Scientist: The target is a putative GntR-family transcriptional regulator from Actinomycetes: MAIPAERPQLSEEVAATLRGRIMSGDLRPGARIRLEEVAAQLGVSITPVREALLTLRGEDMVELEPRKGYVVSPLSKQDVIDLFQLQGNIAGELAARVAERITGPQLTEITLADRALARAARARRTGDIERLEFEFHRSINLVAQARKLSWFLHVATRYTPARFYAADPAWRDGMRDDHEALLAAFGAHDAATARAVMTRHFTDGAELLVKHLDELGIWA

The starting minibinder is: MNFSRRALRAFFRLFYTMYKLFMQAEGIPFDSPDTPAAIELKNAFRELFGLSPSYDLNEFLKD

A model of the two together, with the target as the first chain:
């Protein structure tokens, strides 16, 4: 059996929402997560919330404490740095392979996706930025034809607080610069530059998040 | 990739947990014995991080 593909479900949507709140600092370490409150807030029954919390517990994002129920796990600065370095290393390798194998039609398709993203960034439409950034990276990774690496990256990027980044002007500007450099590297079949640009894209994102979380004082 | 052993343990536990949750969604209980796909995951992890084919990942699953 191959490494499993992701299967989106209601519990996965709840888990993704809670992951984003934890990673952005909106849900602080030590905060209680009350199932009924989450269910009411998200307009779902208790069942998908319970399932999401089991998932998050398995991911070490929450802990089940005897008298408190589910609480948000400690979050360290080093954990954030390590996680985004992992993302950057995998994505950089994928980008290097893309640069080596990309065809003209594939580059055109990815460029069109990036143009849509650029428009959304100028309009500051955060939901569109989130979706189009995901789609841009997905289209790139498909060219690499590296299913196992793509799966590892997909798992790791679940912890990227996409809404935080989409709303941040410094990230939006840096993302535009990175995408421009990346597309140029793809057109030139420049694997070394593609790797470096994509790796930096993620590690620069980590610096922005660390700064934000420093300001919130959330470190354990 | 130059990650500490602590980071590697955290990454492997993450990937292994995701695999088990996916298998549970397919009807295989979370606490069931490893399948051949678990061997595939472990080998892919070793490849990703440049670890030897015999690197002891099972040690990372111990509490």

All structures and binding effects here are computed rather than measured.

If the binder mutation F22E were made, would binding suffer?

Colleague: No, predicted binding improves greatly. In the binder's first helix, F22 has no steady target contact, whereas glutamate lies against target W151 and hydrogen-bonds to it. That polar anchor probably explains the gain. This variant becomes the parent sequence.

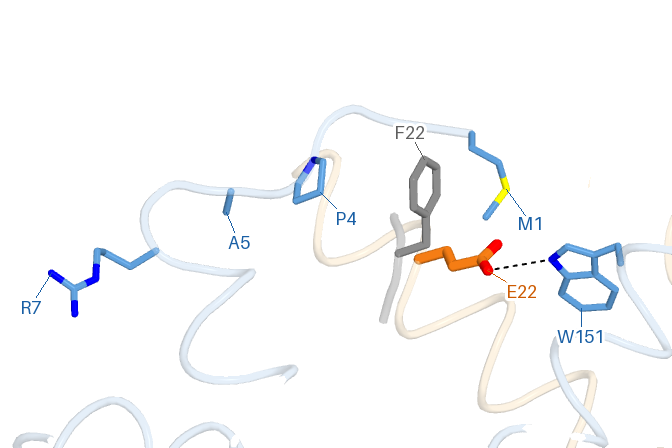
F22E near target P4, R7 and W151, with the old side chain gray, the new one orange and target residues blue. These views use one predicted model apiece and draw its polar contacts as dashes; only those that persist from model to model count as bonds in the text.

Scientist: Does the F15I/F45L variant lose affinity?

Colleague: Yes, predicted affinity falls sharply. Binder F15 nestles among target L86, W151, F152 and V155, while binder F45 only grazes F152. The variant has no reliable bound structure. Losing the ring at 15 is the likelier cause, but this trial cannot separate the mutations.

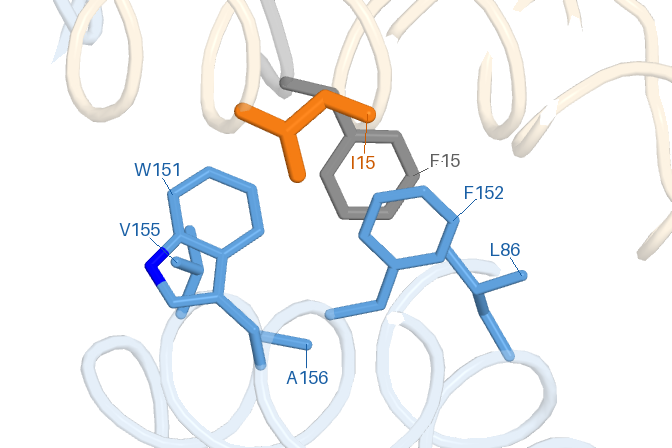
F15I among target L86, W151, F152 and V155.

Scientist: What's the binding verdict on L14I?

Colleague: Favorable: stronger predicted binding. This first-helix position keeps target Y159 and trades V155 for E59. Binder R9 gains a salt bridge to target D60, and binder R13 also meets D60, so the branched side chain may reseat the helix against this acidic patch. L14I is carried forward.

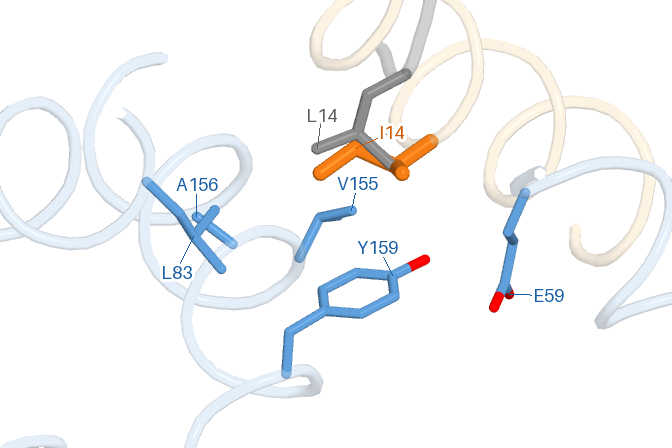
L14I beside target E59, V155 and Y159.

Scientist: Is A37V/F49W a poorer binder than the parent sequence?

Colleague: Yes, it is predicted to be far poorer. In the binder's second helix, A37 has no steady target contact and F49 rests on target L86. Tryptophan may be too bulky there, but with paired mutations and no dependable modelled complex, the cause stays open.

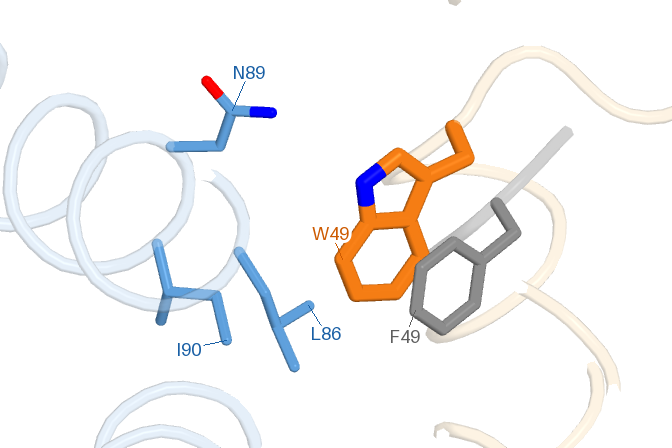
F49W near target L86, N89 and I90.

Scientist: If E22L were made, would binding suffer?

Colleague: Yes, predicted binding suffers badly. Leucine cannot make glutamate's hydrogen bond to target W151 and only brushes the ring, which supports the idea of a polar anchor.

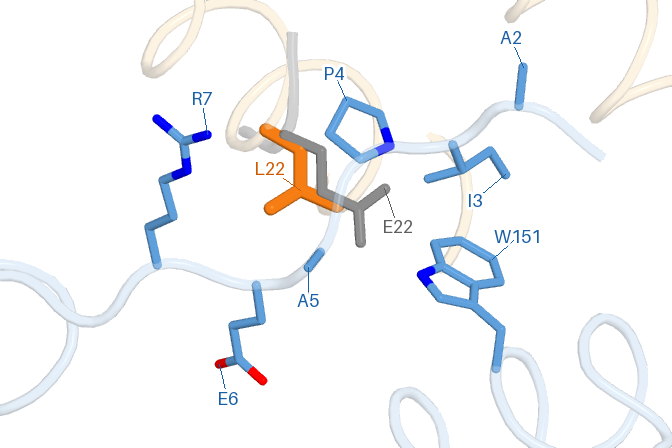
E22L near target P4, R7 and W151.

Scientist: Does F15M lose affinity?

Colleague: Yes, a large loss is predicted. Methionine keeps target W151 and F152 but gives up L86 and V155. A flexible chain apparently cannot fill this hydrophobic site as the broad ring does, even though binder Y19 now reaches W151.

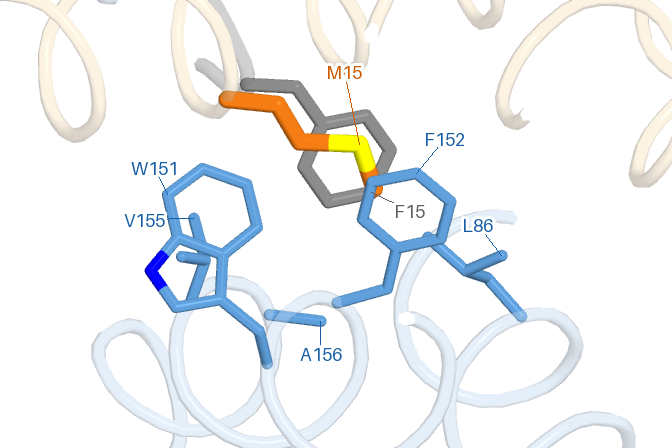
F15M among target L86, W151, F152 and V155.

Scientist: What's the verdict on E22I?

Colleague: Unfavorable: weaker predicted binding. Isoleucine sits against target P4 and W151, but the hydrogen bond is gone. Nonpolar contact seems to compensate only partly.

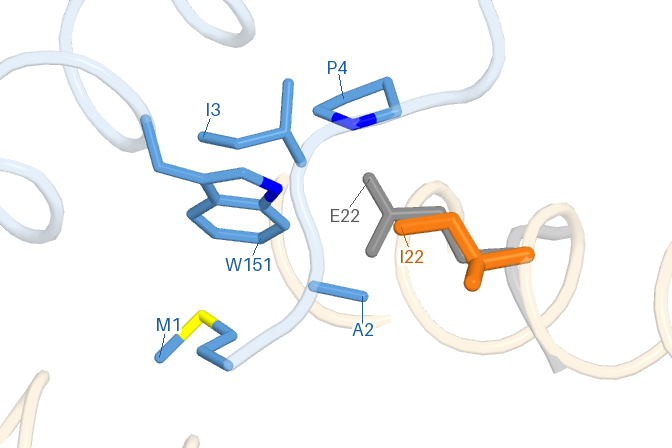
E22I beside target P4 and W151.

Scientist: Is R13H a poorer binder than the parent sequence?

Colleague: Yes, a much poorer one in the predictions. Binder R13, in the first helix, forms a salt bridge with target loop residue D60. Histidine, shorter and mostly neutral, scarcely reaches target G58 and D60. Binder R9 loses its bridge too, suggesting that the whole charge pairing loosens.

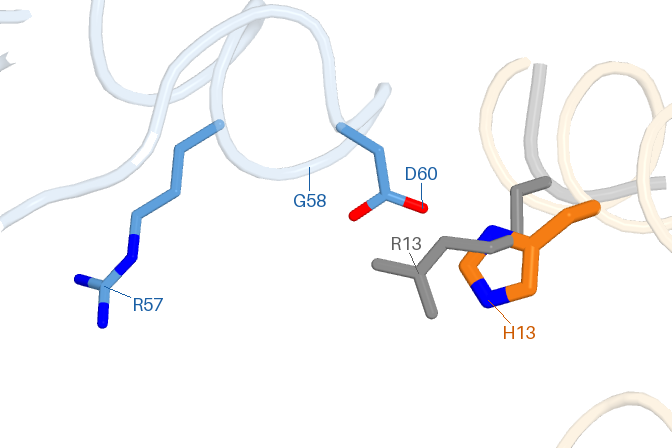
R13H near target R57, G58 and D60.

Scientist: If F11M/M18A were made, would binding suffer?

Colleague: No, it is expected to improve. Both lie in the first helix. Methionine at 11 keeps target D82 and L86 but loses L83; alanine at 18 keeps target V155 but loses W151 and R158. Meanwhile, binder F15 gains target A156 and binder Y19 gains W151. Less bulk may let these neighbours settle closer, though neither mutation can be credited alone. Both join the parent sequence.

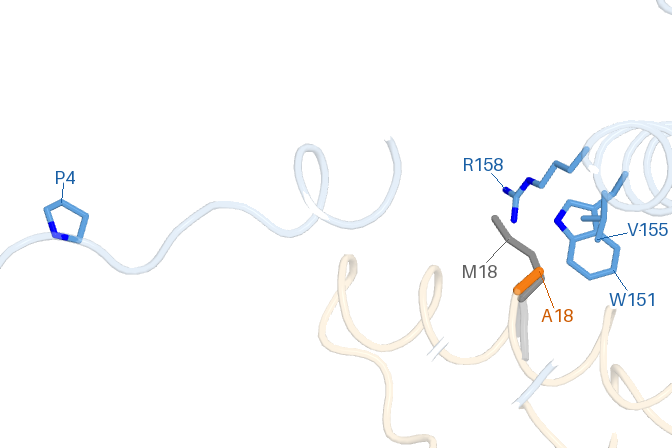
M18A near target W151, V155 and R158.

Scientist: Does N58D lose affinity?

Colleague: No, predicted affinity is preserved. Neither side chain at this third-helix position steadily touches the target, so the added charge probably matters little. The parent sequence stays.

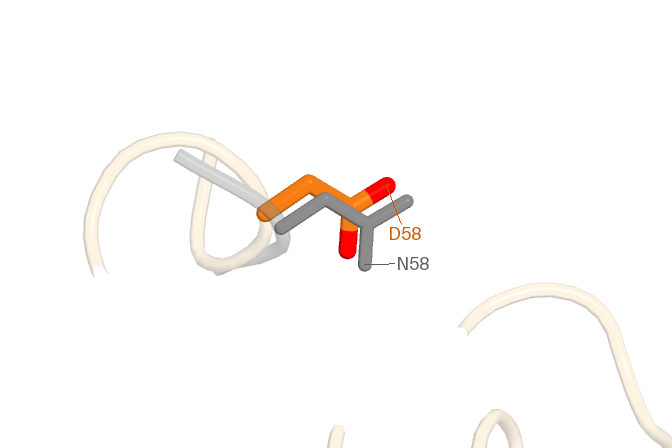
N58D, with no target residue close enough to draw.

Scientist: What's the binding verdict on I14M?

Colleague: Indifferent: no real predicted change. Methionine retains target Y159 and adds L83 and A156, but binder F15 loses A156. These shifts may cancel out, and isoleucine stays.

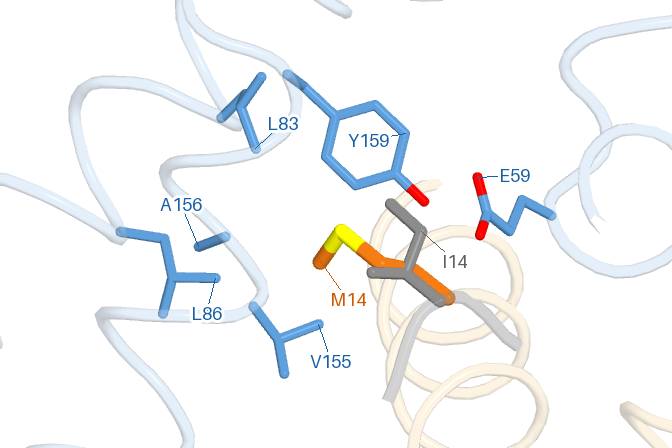
I14M among target L83, A156 and Y159.

Scientist: Is F15Y/D63Q a poorer binder than the parent sequence?

Colleague: Yes, its computed binding is far weaker. No trustworthy bound arrangement emerges. The binder's terminal D63 only skims target R57, whereas binder F15 occupies the hydrophobic site. Burying tyrosine's hydroxyl there could be costly, although this trial doesn't isolate it.

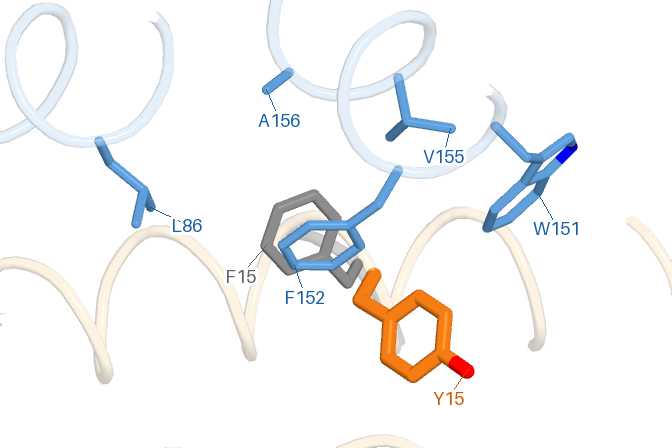
F15Y among target L86, W151, F152, V155 and A156.

Scientist: If F45V were made, would binding suffer?

Colleague: No, it is predicted to hold steady. In the second helix, valine rests against target F152, which phenylalanine hardly touched, but binder L41 loses that same partner. The packing seems merely redistributed, and the mutation isn't kept.

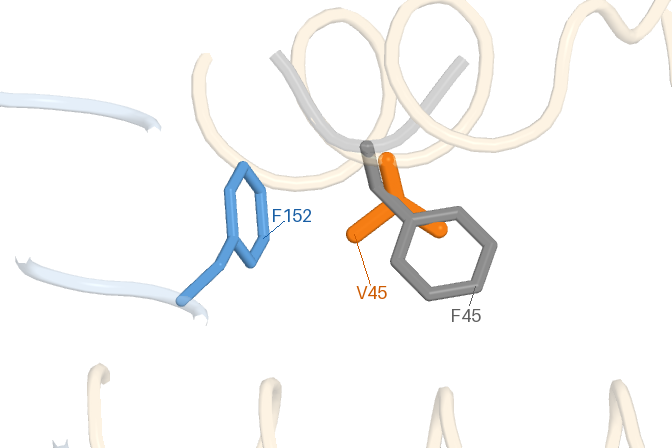
F45V beside target F152.

Scientist: Does E22L lose affinity now that the parent sequence carries F11M/M18A?

Colleague: Yes, predicted affinity again drops steeply. The hydrogen bond to target W151 disappears and leucine makes only glancing contact. Binder A18 now meets W151, but that appears to be no substitute.

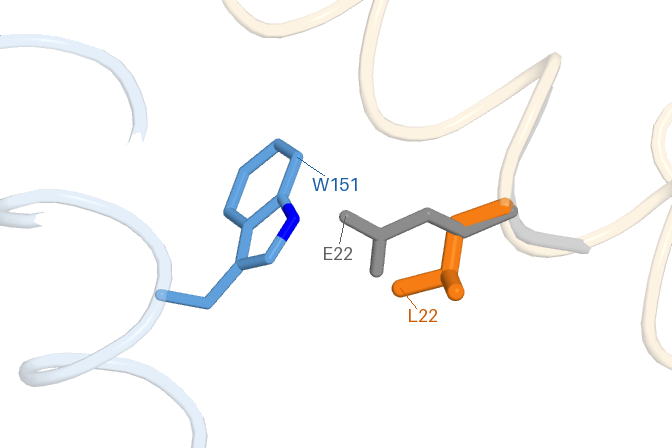
E22L near target W151, with the old binder laid onto the new pose.

Scientist: What's the verdict on A44E/N58D?

Colleague: Indifferent: modelled binding is about the same. Glutamate at 44 keeps alanine's contact with target F152 and adds a salt bridge to target K148, while binder position 58 still has no steady contact. Binder D63 also comes near the like-charged target D60, which might offset the bridge. Neither mutation is kept.

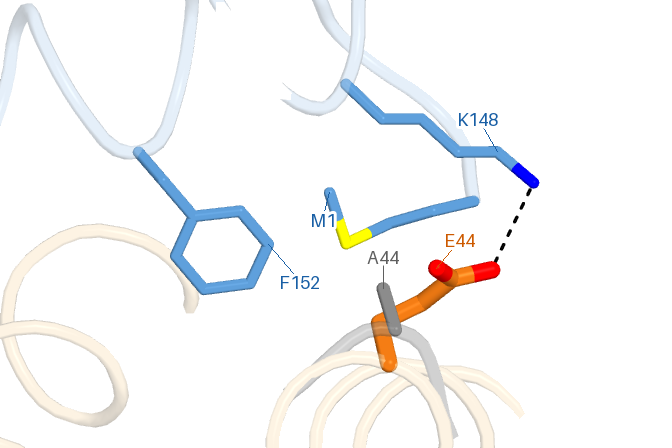
A44E near target K148 and F152.

Scientist: Which design is best overall?

Colleague: The one carrying F11M/L14I/M18A/F22E, predicted to bind far better than the start: MNFSRRALRAMFRIFYTAYKLEMQAEGIPFDSPDTPAAIELKNAFRELFGLSPSYDLNEFLKD

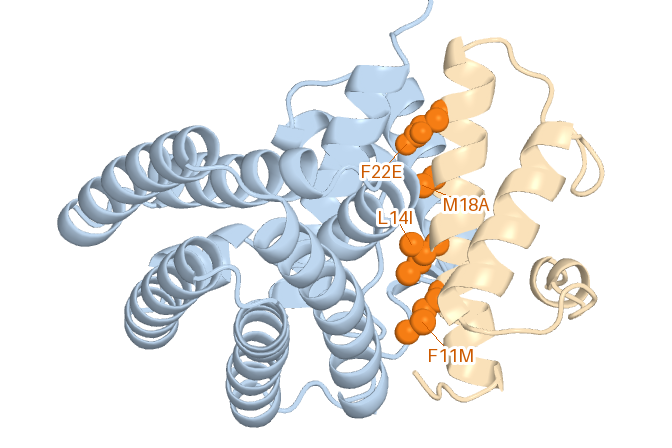
The final complex, with the target pale blue, the binder pale orange and the side chains of F11M/L14I/M18A/F22E as orange spheres.

Scientist: What does this target want from a binder?

Colleague: The predictions favor a first helix with a hydrophobic centre and polar anchors on either side. At the centre is phenylalanine at 15, against target L86, W151, F152, V155 and A156. Glutamate at 22 hydrogen-bonds to target W151, and arginine at 13, alongside binder R9, pairs with target D60.

Nearby on the binder, they favor isoleucine or methionine at 14, and methionine at 11 together with alanine at 18. The second helix covers target L86, I90 and F152 with binder L41, L48 and F49, while positions 44, 45 and 58 tolerate the changes tried.

They argue against hydrophobic residues at binder position 22, histidine at 13 and methionine at 15. Isoleucine or tyrosine at 15 and tryptophan at 49 also look risky, though each appears only alongside another mutation.